The target is nuclear receptor 2C2-associated protein from Neoptera, possibly a single domain of it.

Target sequence: MSSVLKNGFECKVSSVFNRDNQQFGKKYMFDGSDETCWNSAQGSPQFVSLQLPQEVTIERIVIQFQGGFVGQDCMFSSTRENGEKNDDVPFYPEDVNTLQVFKLPSGVIAKKFSVIFNRSTDFFGRIVIYKLDAFSG

Starting binder sequence: PTQEERNLETLRELREQIRRLQRRLAENIQKVIENGPSPAELRMVRYIADIIEEQLDFGKEFVREISQ

Every structure and every effect on binding described here is computed, and none is measured in an experiment.

Problem: With the Leu21His replacement, is the starting binder predicted to become less sticky toward the target?

Solution: No, it is predicted to become stickier. Leu21, in the binder's first helix, rests against target Phe69. Histidine keeps that contact, reaches target Gly68 and hydrogen-bonds to target Asp122, while nearby contacts shift. Its ring probably suits this site because it offers both a packing surface and polar nitrogens. This variant becomes the baseline, the best design so far, on which the next step builds.

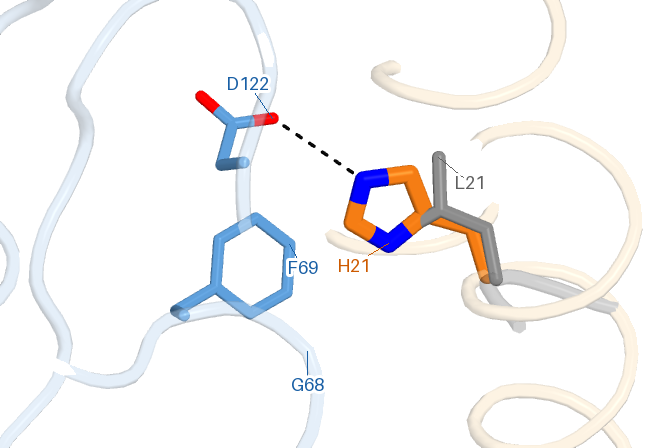
Leu21His is shown with the old side chain in gray, the new one in orange, and target Gly68, Phe69 and Asp122 in blue. Only one of the repeated predictions is pictured each time, with dashes for its possible hydrogen bonds; only those that persist from model to model count as bonds in the text.

Problem: Assess whether the variant combining Arg23Lys and Ala40Arg is expected to gain or lose affinity.

Solution: It is expected to lose a great deal. In the baseline, Arg23 in the first helix grazes target Asp95, and Ala40 in the second lies against target Glu35. The variant cannot be placed reliably on the target. Arginine may be too bulky for position 40 despite the nearby acid, but neither replacement is tested alone. Both are dropped.

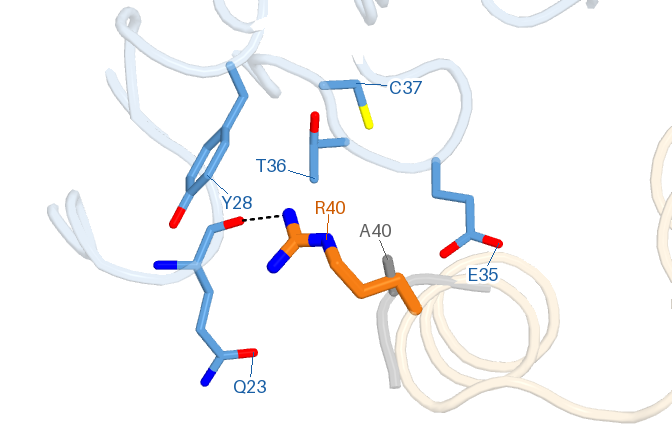
Ala40Arg is shown with target Gln23, Glu35, Thr36 and Cys37.

Problem: Are Arg24Lys and Asn28Tyr together likely to strengthen predicted binding?

Solution: No, they are predicted to weaken it greatly. In the binder's first helix, Arg24 touches target Gly67 and holds target Asp95 through a salt bridge and a hydrogen bond to its backbone. Binder Asn28 just brushes target Gln66 and Tyr130. No dependable complex emerges for the variant. Lysine's shorter reach or tyrosine's bulk could be responsible, and the baseline stands.

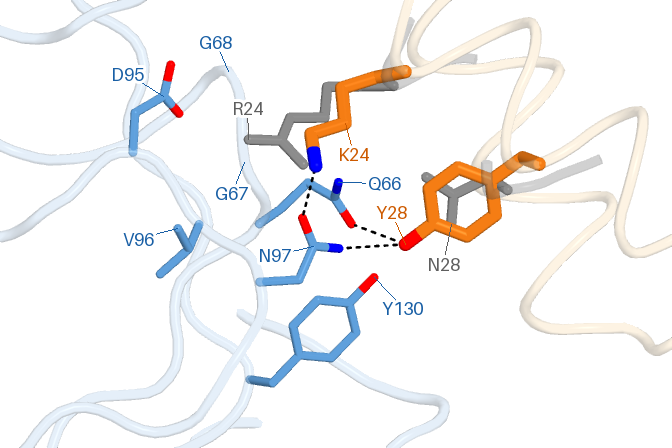
Arg24Lys and Asn28Tyr are shown with target Gln66, Gly67, Asp95 and Tyr130.

Problem: Does Asn28Thr make the binder less sticky in the prediction?

Solution: Yes, it is predicted to be far less sticky. The faint contacts of Asn28 with target Gln66 and Tyr130 do not explain so large a loss, and the variant's position on the target is uncertain. Threonine branches close to the backbone, which may sit poorly in this helix. Asparagine stays.

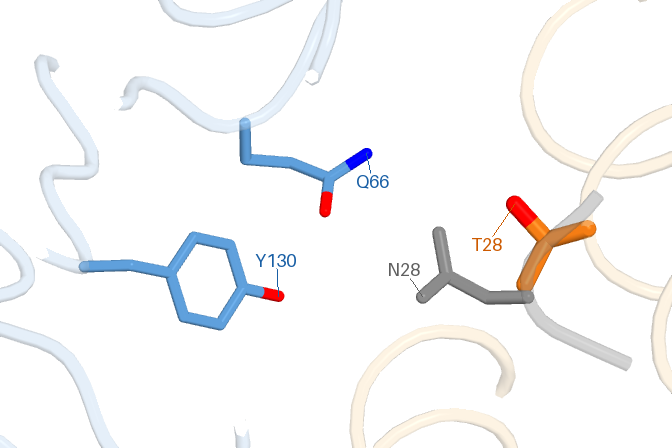
Asn28Thr is shown beside target Gln66 and Tyr130.

Problem: Assess whether Tyr47Gly is likely to raise or lower computed affinity.

Solution: Computed affinity falls steeply. Tyr47, in the binder's second helix, nestles against target Phe17, Asn39, Phe69 and Val128. Glycine has no side chain to cover this largely hydrophobic patch and also tends to loosen helices. Either effect could explain why no convincing bound arrangement is found. Tyrosine is retained.

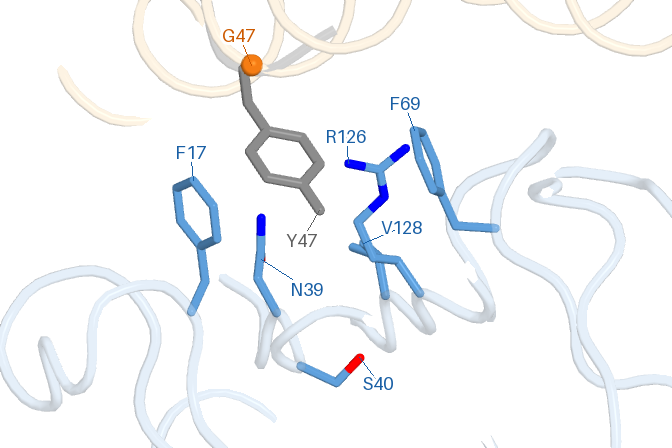
Tyr47Gly is laid onto the baseline's pose, among target Phe17, Asn39, Phe69 and Val128.

Problem: Is Ile51Met expected to strengthen binding?

Solution: No, it is predicted to be about neutral. Ile51, in the second helix, leans on target Phe69 and Arg126. Methionine preserves these contacts and extends to target Phe17. Either hydrophobic side chain seems adequate here, and the added contact brings no clear benefit, so the baseline keeps isoleucine.

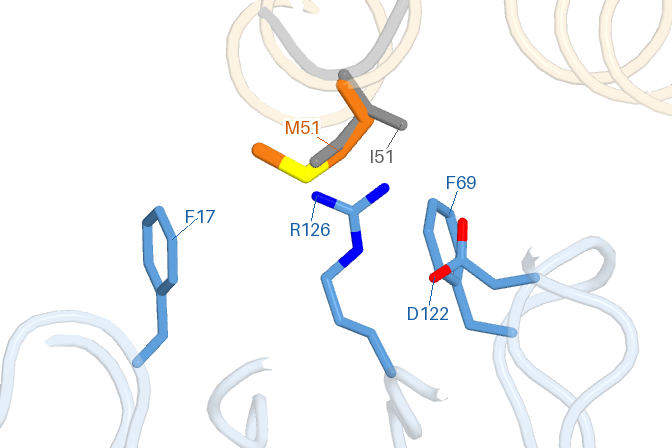
Ile51Met is shown with target Phe17, Phe69, Asp122 and Arg126.

Problem: With Asn28Leu, does the modelled binder become less sticky?

Solution: Yes, its modelled grip is much weaker. Leucine resembles asparagine in size and favors helices, yet this variant has no reliable placement either. That suggests the polar amide of binder Asn28 matters near target Gln66 and Tyr130, although its light contacts leave the reason unsettled. The replacement is discarded.

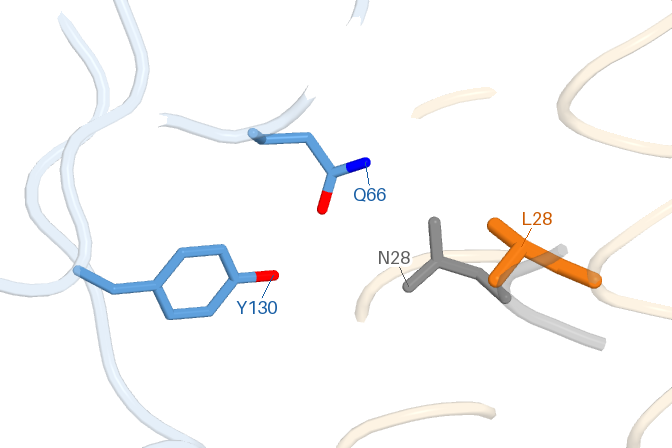
Asn28Leu is shown beside target Gln66 and Tyr130.

Problem: Assess whether pairing Val45Ile with Tyr47Phe is expected to gain or lose affinity.

Solution: A large loss is expected. Both positions lie in the second helix, where Val45 makes no lasting target contact and Tyr47 covers the patch around target Phe17 and Phe69. The pair enlarges one side chain and strips the hydroxyl from the other. With no trustworthy complex to inspect, this step cannot say which change matters. Neither is kept.

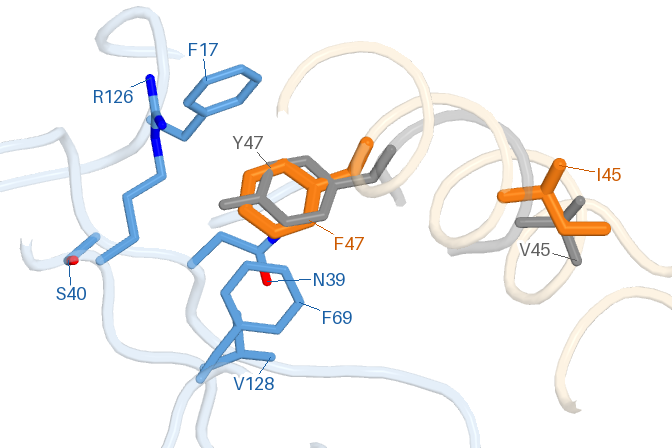
Val45Ile and Tyr47Phe are shown with target Phe17, Asn39, Phe69 and Val128.

Problem: Is Gln17Ser likely to strengthen computed binding?

Solution: Yes, computed binding is much stronger. Gln17, in the binder's first helix, hydrogen-bonds to the backbone of target Thr121 and Phe123 and lies against Asp122 and Phe123. Serine retains only the hydrogen bond and packing with Phe123. However, binder Thr10 and Leu14 now meet that same residue, and binder Arg23 forms a salt bridge with target Asp95, although some contacts elsewhere lapse. The smaller side chain may let the helix settle more snugly. Ser17 joins His21 in the baseline.

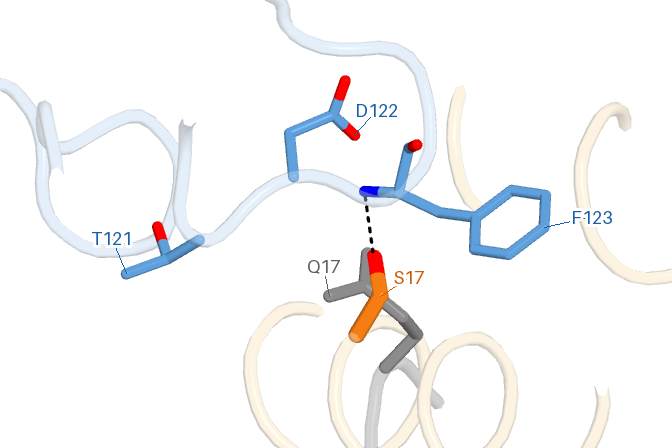
Gln17Ser is shown with target Thr121, Asp122 and Phe123.

Problem: With Glu13Met and His21Arg, is the binder predicted to become less sticky?

Solution: Yes, the prediction is much less sticky. In the first helix, Glu13 touches target Phe123, while His21 fits against target Gly68, Phe69 and Asp122 and hydrogen-bonds to the last. The variant finds no well-defined position. Arginine may fail to reproduce the compact ring's fit, but the methionine could also contribute. The baseline is unchanged.

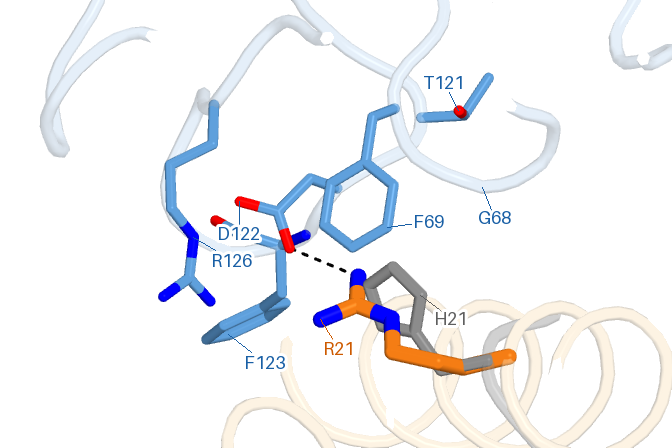
His21Arg is shown with target Gly68, Phe69, Asp122 and Phe123.

Problem: Assess whether Phe58Met is likely to raise or lower predicted affinity.

Solution: It lowers predicted affinity sharply. Phe58, in the second helix, sits against target Phe123 and Phe124, and methionine touches the same residues. Binder Glu54 loses its contact with Phe124, while other contacts appear farther away. The contacts alone do not explain the size of the loss, but a flat, rigid ring plausibly fits these aromatic neighbors better than a flexible chain. Phenylalanine stays.

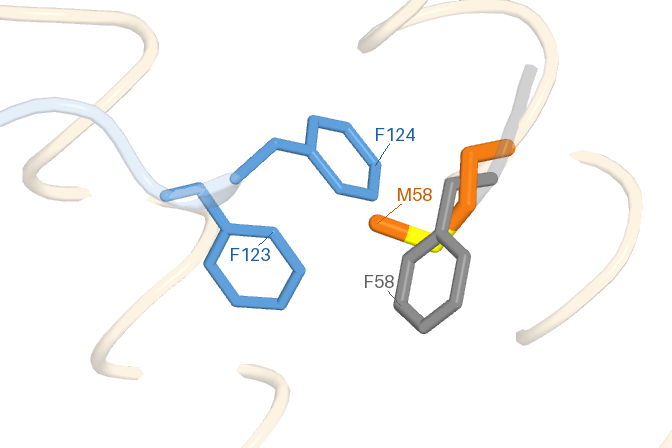
Phe58Met is shown against target Phe123 and Phe124.

Problem: Is Glu27Gly expected to strengthen binding?

Solution: No, it is expected to weaken it. Glu27, in the first helix, only skims target Asn97, and glycine makes no consistent contact. Since little contact is lost, the cost may come partly from a more flexible helix. The replacement is not carried forward.

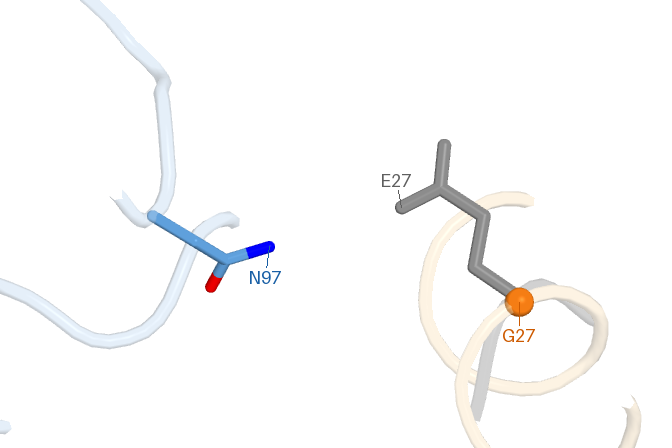
Glu27Gly is shown near target Asn97.

Problem: Does Met44Lys make the modelled binder less sticky?

Solution: Yes, it is modelled as far less sticky. Met44, in the second helix, presses against target Gln66, whereas the lysine variant cannot be positioned with confidence. Lysine is also long and flexible, but its charge may be costly to shield from water here. Methionine remains.

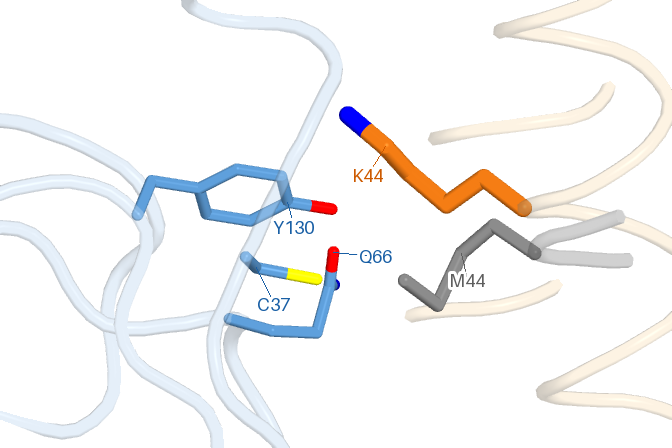
Met44Lys is shown with target Cys37, Gln66 and Tyr130.

Problem: Assess whether the variant with Arg24Gly and Glu27Leu is expected to gain or lose affinity.

Solution: It is expected to gain affinity. Glycine gives up arginine's contacts with target Gly67 and Asp95, including the salt bridge, and merely grazes target Gln66. Leucine packs against target Asn97, which glutamate hardly reaches. Elsewhere, binder Arg20 meets Asp95, and binder Asn28 and Ser38 hydrogen-bond to target Gln66 and Glu35, respectively. Better packing and the neighboring arginines may make up for the lost salt bridge, but neither replacement can take sole credit. Both enter the baseline.

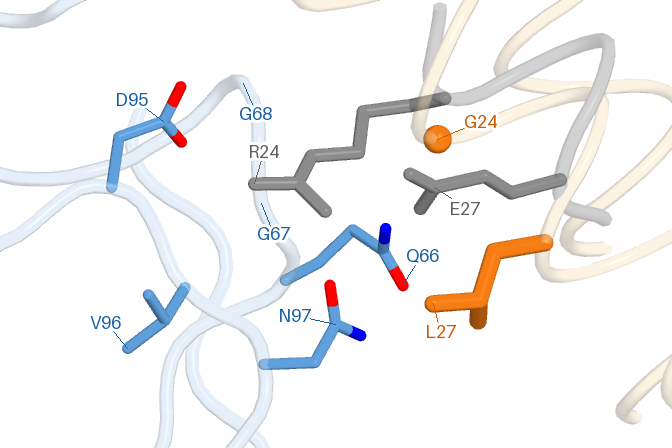
Arg24Gly and Glu27Leu are shown with target Gln66, Gly67, Asp95 and Asn97.

Problem: Is Gly24Ala likely to strengthen predicted binding?

Solution: No, predicted binding weakens. Alanine brushes target Gly67 as well as Gln66, but binder Leu27, Ile48 and Glu54 lose their packing against target Asn97, Gln66 and Phe124, respectively. Although alanine usually stabilizes a helix, its methyl group may hold this one slightly away from the target. The baseline keeps glycine.

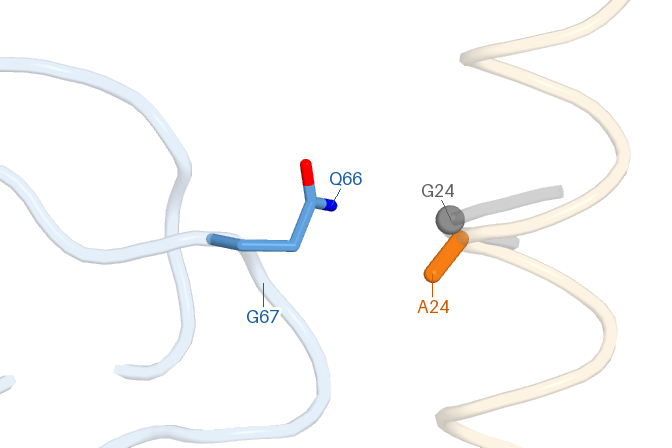
Gly24Ala is shown beside target Gln66 and Gly67.

Problem: With Asn28Gln and Met44Arg, is the binder expected to become less sticky?

Solution: Yes, it is expected to be much less sticky. The original residues approach target Gln66 from different helices, Asn28 through a hydrogen bond and Met44 through packing. The variant yields no reliable complex. A longer amide could spoil the bond's geometry, and arginine's charge could be unwelcome, but the effects cannot be separated. Both are dropped.

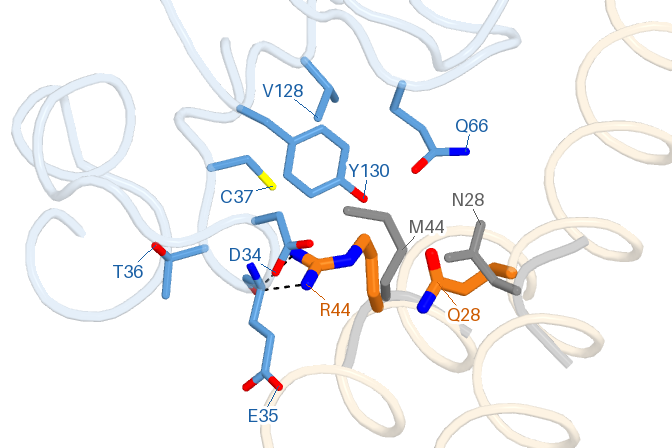
Asn28Gln and Met44Arg are shown with target Glu35, Cys37, Gln66 and Tyr130.

Problem: Assess whether Tyr47Phe alone is likely to raise or lower computed affinity.

Solution: Likely neither, as computed affinity roughly holds. Phenylalanine keeps tyrosine's contacts with target Phe17, Phe69 and Val128 and adds Asn39, so the ring appears to matter more than the hydroxyl. This casts suspicion on Val45Ile in the earlier pair, though the baseline has since changed. Tyrosine stays.

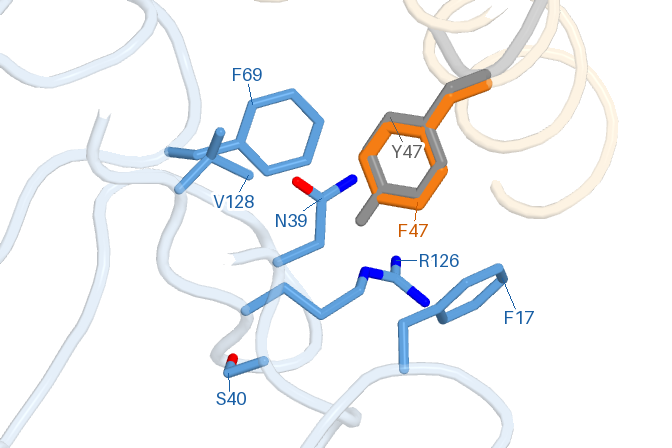
Tyr47Phe is shown among target Phe17, Asn39, Phe69 and Val128.

The best design in the series carries Gln17Ser, Leu21His, Arg24Gly and Glu27Leu. It has a confidently modelled interface and is predicted to bind far better than the start.

Final binder sequence: PTQEERNLETLRELRESIRRHQRGLALNIQKVIENGPSPAELRMVRYIADIIEEQLDFGKEFVREISQ

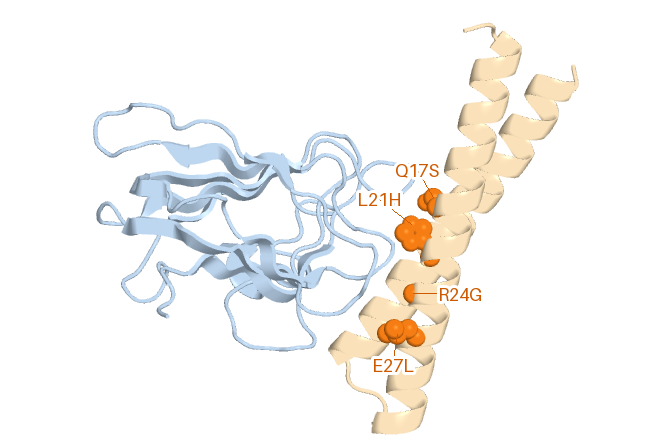
The final complex is shown with the target in pale blue, the binder in pale orange, and side chains that differ from the start as orange spheres.

Along the binder's first helix, the predictions favor a close fit. They prefer a small serine at 17, bonded to the backbone of target Phe123, and histidine at 21, which packs against target Phe69 and bonds to Asp122. Glycine at 24 and leucine at 27 are favored as a pair, with binder Arg20 and Arg23 supplying salt bridges to target Asp95. Asparagine suits position 28, beside target Gln66.

Along the second helix, they favor nonpolar packing: methionine at 44 against target Gln66, an aromatic ring at 47 over target Phe17, Phe69 and Val128, isoleucine or methionine at 51, and phenylalanine at 58 against target Phe123 and Phe124. They argue against a positive charge at 44, removing the ring at 47 or 58, threonine or leucine at 28, glycine at 27, and enlarging Gly24 even to alanine.